Side-chain changes in an antibody Fv against a response regulator receiver

The binder, an antibody Fv, covered a largely helical surface on a response regulator receiver from Verrucomicrobiota, where methionines and a leucine lay among charged side chains. Every structure and binding outcome here was computed, and none was measured.

Target: MNTILLVEDDPACAAMLRTALNTFGHQVVLAPDGKQALRLFDPQSMNVAVVDLMMPEMDGMELIMRLQEREPGVRVIAMTGGGRGKPEAYLRMAERLGAVKSLAKPFPLEALRQAVGECLDA

Starting design: VH: EVHLVESGGALVKPGGSLKLSCAASGFTASNYAMSWVRQTPDKRLEWVATILTSEDRTYYPDSVKGQFTISRDNAKNTLYLQMSSLKSEDTAMYYCSIRLNVAKDYWGQGTSVTVSS VL: DVLMTQTPLSLPVSLGDQASISCKSSQSLVDSDILILDEWYLQKPGQSPKLLVYKLSGMTSGVPDRFSGSGSGTDFTLKISRVEAEDLGTYYCFQMTHSTAAFGGGTKLEIK

Numbering runs sequentially along each chain. Binder residues are marked heavy or light, and unmarked residues belong to the target. In the starting model, heavy CDR-H2 lay against the helix bearing R92 and E95, while light CDR-L3 reached R96. Heavy CDR-H3 sat by M65, Q68 and L97.

Trial 1. Once heavy R99K was made, the binder was predicted to grip about as tightly as the starting design. Lysine kept the positive charge and rested against L97 as arginine had, so this CDR-H3 contact apparently needed no guanidinium group. The change was not kept.

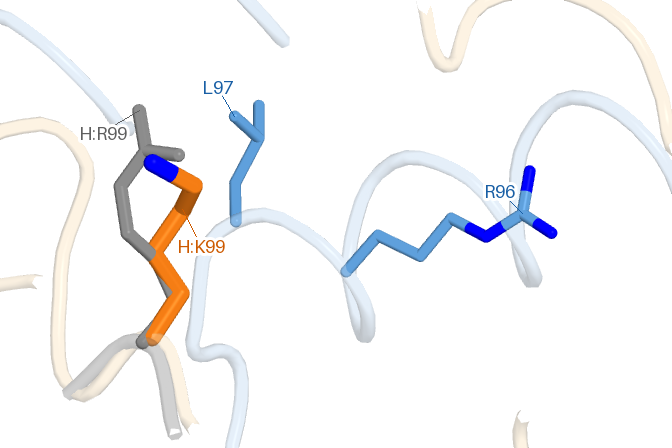
Heavy R99K near R96 and L97, with the old side chain gray, the new one orange and target residues blue. The close-ups each come from a single predicted structure, whose polar contacts are dashed; the description keeps to bonds found in a majority of the models.

Trial 2. Heavy L52K, heavy L100Q and light T100R seemed to diminish predicted affinity sharply, and were dropped. No reliable pose emerged. Heavy L52 had lain against R92 and E95, and light T100 had grazed R96. New positive charges near those arginines may have been repelled.

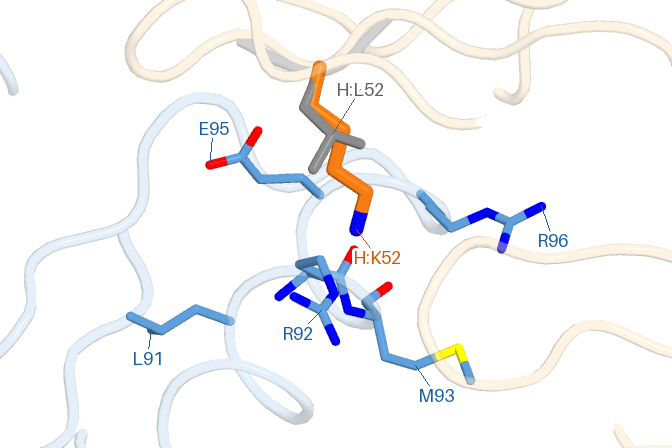
Heavy L52K overlaid on the earlier pose, near R92, E95 and R96.

Trial 3. Heavy R57I probably improved binding in the model, and gave the new working design. This CDR-H2 position lost its salt bridge with E88, and isoleucine only brushed E88 and L91. The pose shifted, bringing heavy L52 against L91 and letting heavy Y59 hydrogen-bond to the E88 backbone. Removing a positive charge near R92 may have outweighed the lost ion pair.

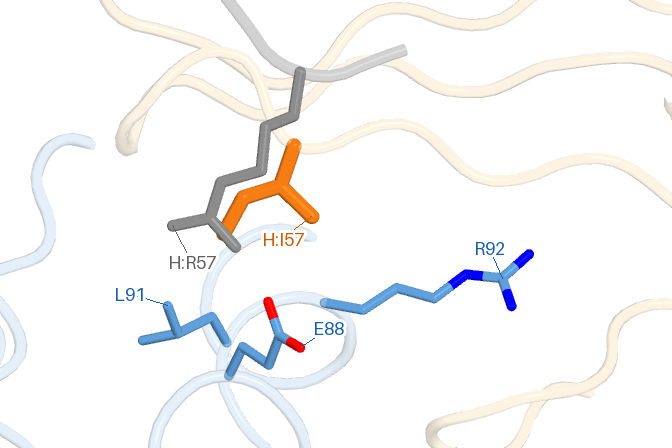
Heavy R57I with E88, L91 and R92.

Trial 4. For heavy V102I, heavy A103L and light M59L, the computed call was better, and all were carried forward. Heavy I102 still packed against M65 and L97, but its backbone hydrogen bond moved from L97 to Q68. Heavy L103 reached Q68 and E69, where alanine had made no lasting contact, while light position 59 let go of E62 and M65. The pose shifted again, and heavy T50 gained a hydrogen bond to R96. Larger aliphatic groups in CDR-H3 plausibly filled the interface better, though no change was tested alone.

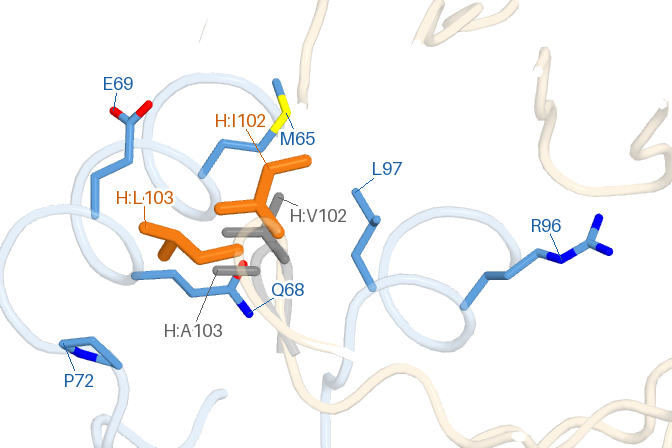
Heavy V102I and A103L with M65, Q68, E69 and L97.

Trial 5. With light L35K, M96L, H98F and T100H in place, the binder was predicted to bind far worse, and the set was discarded. Light L35 in CDR-L1 had nestled against M61, M65 and M93. Lysine left that patch, probably because its charge suited methionines poorly. Light L96 kept the old contacts, but light positions 98 and 100 both lost backbone hydrogen bonds to R96.

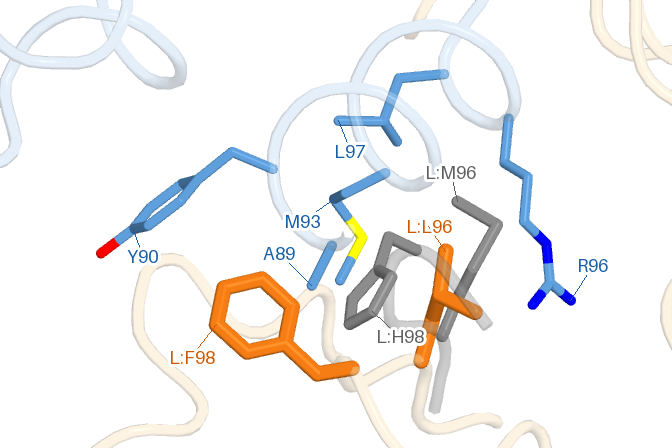
Light H98F and M96L near A89, Y90, M93 and R96, with the old binder overlaid on the new pose.

Trial 6. Once heavy Y32Q, heavy T50F and light A101W were made, the modelled grip was looser than the working design's, which was retained. Glutamine lost the hydrogen bond from heavy Y32 to R75, and phenylalanine could not replace the one from heavy T50 to R96. Both new rings packed against R96, but that apparently did not repay the lost polar contacts.

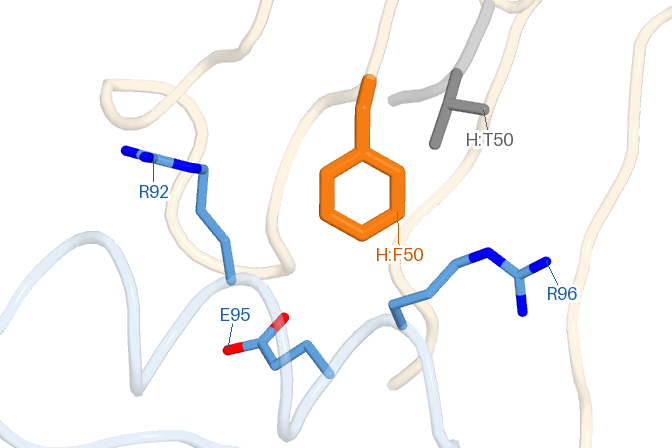
Heavy T50F with R92, E95 and R96.

Trial 7. Heavy L52V, S54A and I57L seemed to diminish predicted affinity greatly, and were not adopted. The shorter heavy V52 kept E95 but no longer reached R92 or R96. Heavy A54 lacked the hydroxyl that had bonded to E95 and S102, and neighbouring heavy T53 lost its bonds to E95 too. Heavy L57 still met R92, so the likelier cause was the loosening of CDR-H2 around E95.

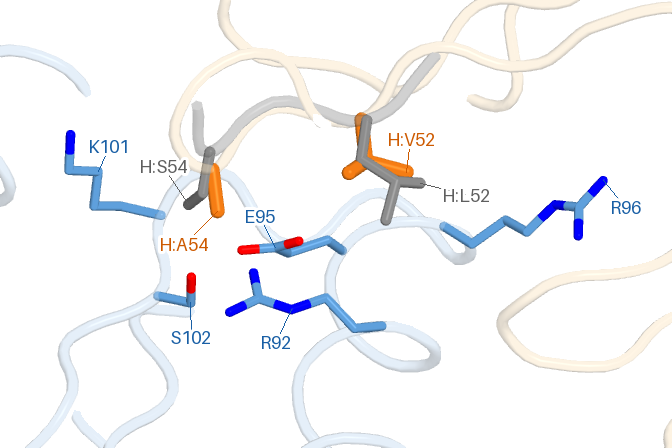
Heavy S54A and L52V with R92, E95, R96 and S102.

Trial 8. Heavy L52R, heavy I57V, heavy L103Y and light M96N probably impaired binding severely, by the prediction, and were set aside. The complex could not be placed with confidence, leaving no new contacts to read. Arginine at heavy 52 would have faced R92 and R96, and asparagine at light 96 would have offered M93 less nonpolar surface.

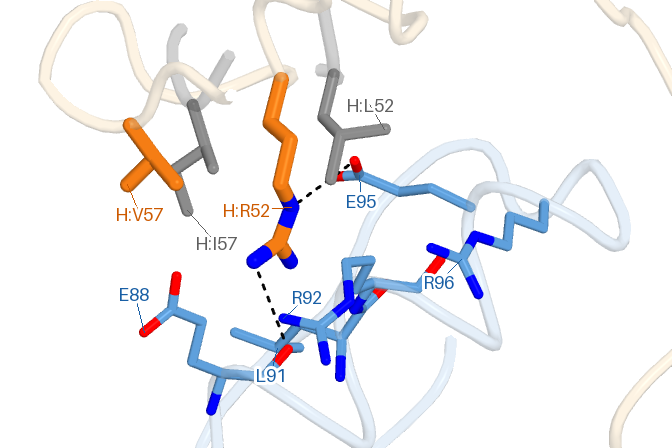
Heavy L52R and I57V with R92, E95 and R96.

Trial 9. For heavy I57T with light L35F, Y54F and A101P, the computed call was worse, and the working design stood. Heavy T57 lost contact with R92. Light F54, in the framework, still lay against E69 but had no hydroxyl to bond with it. Light P101 packed against R96, while heavy T50 lost its hold there. Light F35 kept all the methionine contacts, suggesting that the cost lay elsewhere.

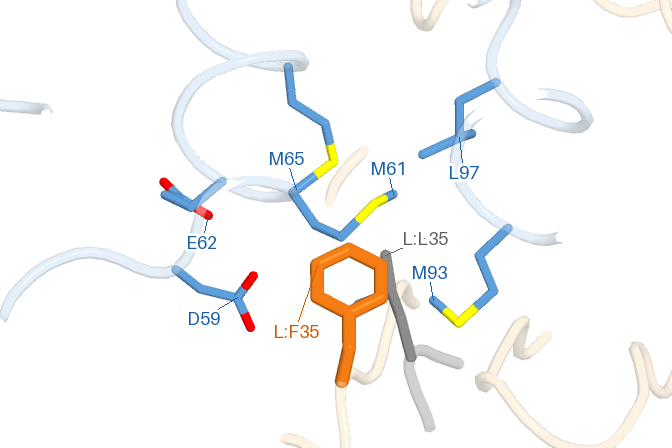
Light L35F with M61, M65 and M93.

Trial 10. With heavy T28S, L100F and K104T and light A101S in place, the binder plausibly bound better, as modelled, and became the working design. Light S101 in CDR-L3 hydrogen-bonded to R96, which alanine had only grazed. Heavy positions 28 and 104 had no lasting target contact before or after, and heavy F100 skimmed Q68, L97 and G98 as leucine had. The new hydroxyl was the most visible explanation, but was not isolated.

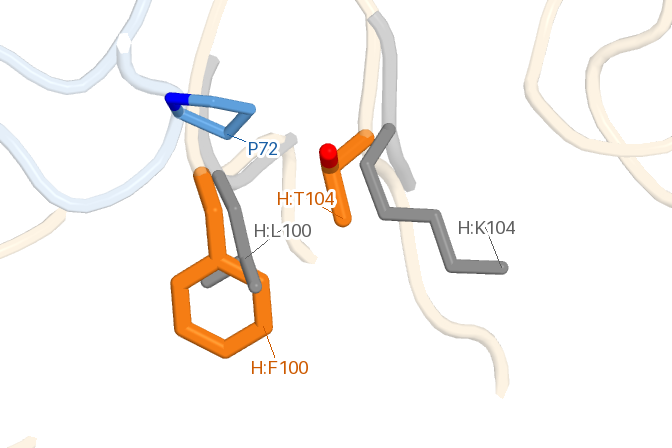
Heavy L100F and K104T with P72.

Trial 11. Once heavy T50S and L52H and light D33L and Y54K were made, the expected grip was far looser than the working design's, and none was kept. The model gave no dependable pose. The old residues had supplied hydrogen bonds to R96 and E69, packing along R92 and E95, and an acidic neighbour for K86. Disturbing these together may have been too much.

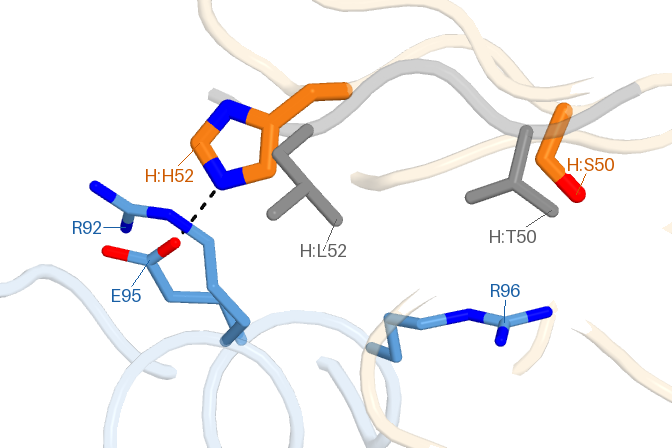
Heavy L52H and T50S with R92, E95 and R96.

Trial 12. Heavy Y59M and I102L with light L37E and K55L seemed to diminish computed affinity markedly, and were dropped. Light E37 lost leucine's packing against M93 and L97, a nonpolar setting likely to disfavor a carboxylate. Light L55 kept M65 but gave up the salt bridge with E69. Heavy L102 also left L97, touching Q68 and E69 instead. Closer packing of heavy M59 against R92 did not compensate.

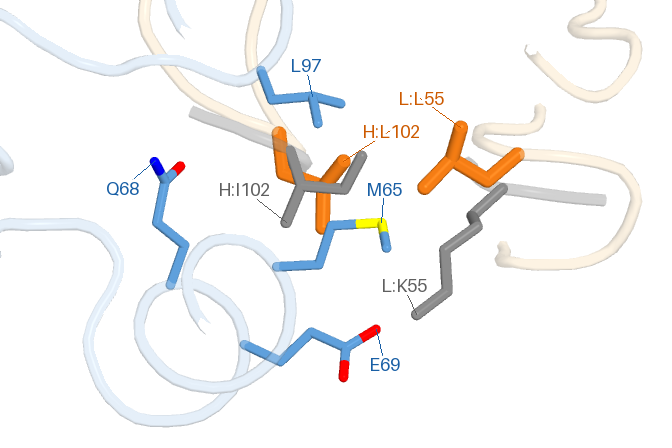
Heavy I102L and light K55L with M65, Q68, E69 and L97.

Trial 13. Heavy T53P and F100I with light D33S and S101G probably impaired binding in the model, and were not carried forward. Proline, lacking both a hydroxyl and a backbone NH, only rested against E95 where threonine had hydrogen-bonded. Light G101 and heavy T50 lost their bonds to R96. Light S33 exchanged contact with K86 for a backbone bond to Y90, apparently too little to offset these losses.

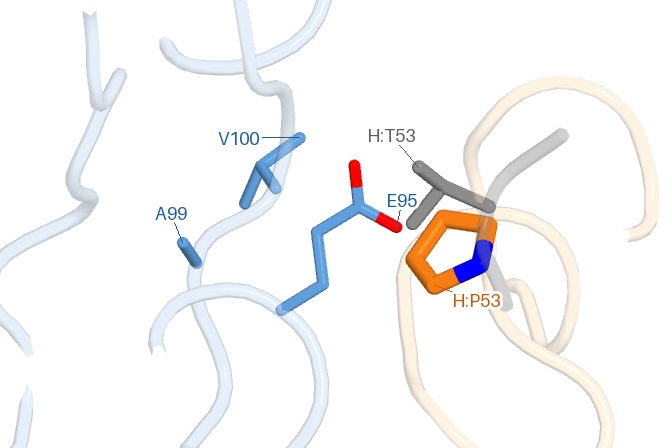
Heavy T53P with E95, A99 and V100.

Trial 14. For heavy L103M, the computed call was no real difference, so leucine stayed. Methionine covered E69 and P72 as leucine had, suggesting that either nonpolar chain suited the site. Elsewhere, light M96 gained contact with L97 and light K55 lost its salt bridge with E69.

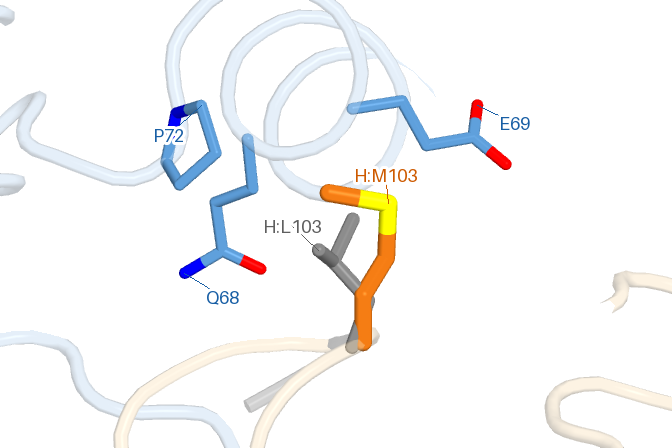
Heavy L103M with Q68, E69 and P72.

Trial 15. With heavy S30W and R99F and light M96Y and T100E in place, the binder was predicted to bind much worse, and the set was discarded. No trustworthy pose remained to explain the result. Light M96 had fitted against M93 and R96, and the backbone of light T100 had bonded to R96. A rigid tyrosine may have crowded that region.

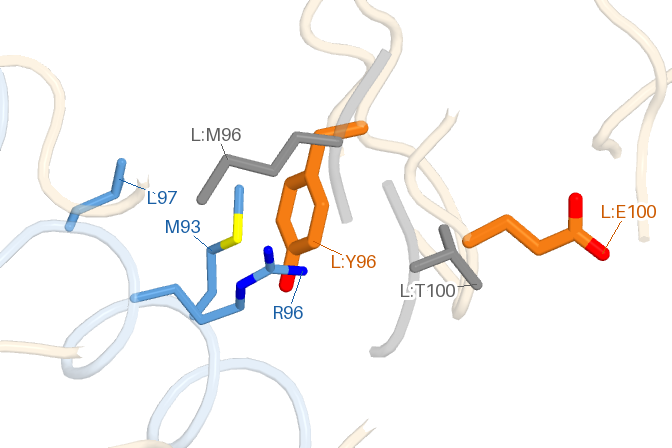
Light M96Y and T100E overlaid on the earlier pose, near M93, R96 and L97.

The best design came from trial 10. It carried heavy T28S, R57I, L100F, V102I, A103L and K104T, with light M59L and A101S. Its interface was modelled with confidence, and it was predicted to bind far better than the starting design.

Final design: VH: EVHLVESGGALVKPGGSLKLSCAASGFSASNYAMSWVRQTPDKRLEWVATILTSEDITYYPDSVKGQFTISRDNAKNTLYLQMSSLKSEDTAMYYCSIRFNILTDYWGQGTSVTVSS VL: DVLMTQTPLSLPVSLGDQASISCKSSQSLVDSDILILDEWYLQKPGQSPKLLVYKLSGLTSGVPDRFSGSGSGTDFTLKISRVEAEDLGTYYCFQMTHSTSAFGGGTKLEIK

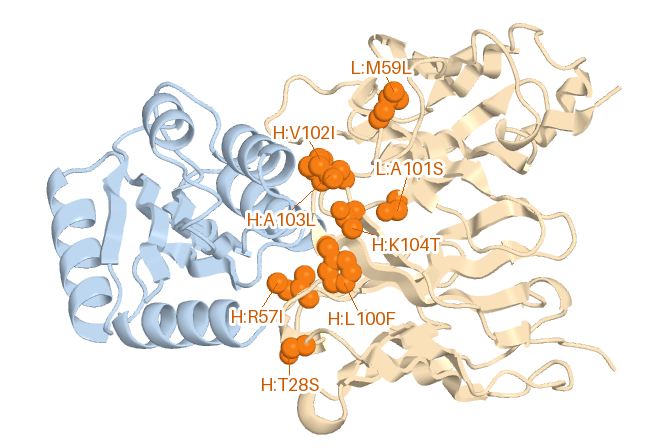
The final complex, with the target pale blue, the binder pale orange and side chains that differ from the start as orange spheres.

The predictions favored a binder that surrounded R96 with neutral hydrogen-bonding partners: small hydroxyl side chains at heavy 50 and light 101, and the backbone at light 97 and 100. Along the same helix, they favored leucine at heavy 52, isoleucine over arginine at heavy 57, and threonine at heavy 53 to hold E95, with serine kept at heavy 54. The patch of M61, M65, M93 and L97 suited nonpolar residues at light 35, 37 and 96 and heavy 102, while leucine or methionine served at heavy 103. At the rim, heavy Y32 paired with R75, and light Y54 and K55 with E69.

The predictions argued against adding positive charge beside R92 and R96, putting any charge into the methionine patch, or trading hydroxyl bonds for bulk. Every variant that replaced heavy L52 fared far worse in the model, though always alongside other changes. Most of these preferences likewise came from grouped changes and remained inferences.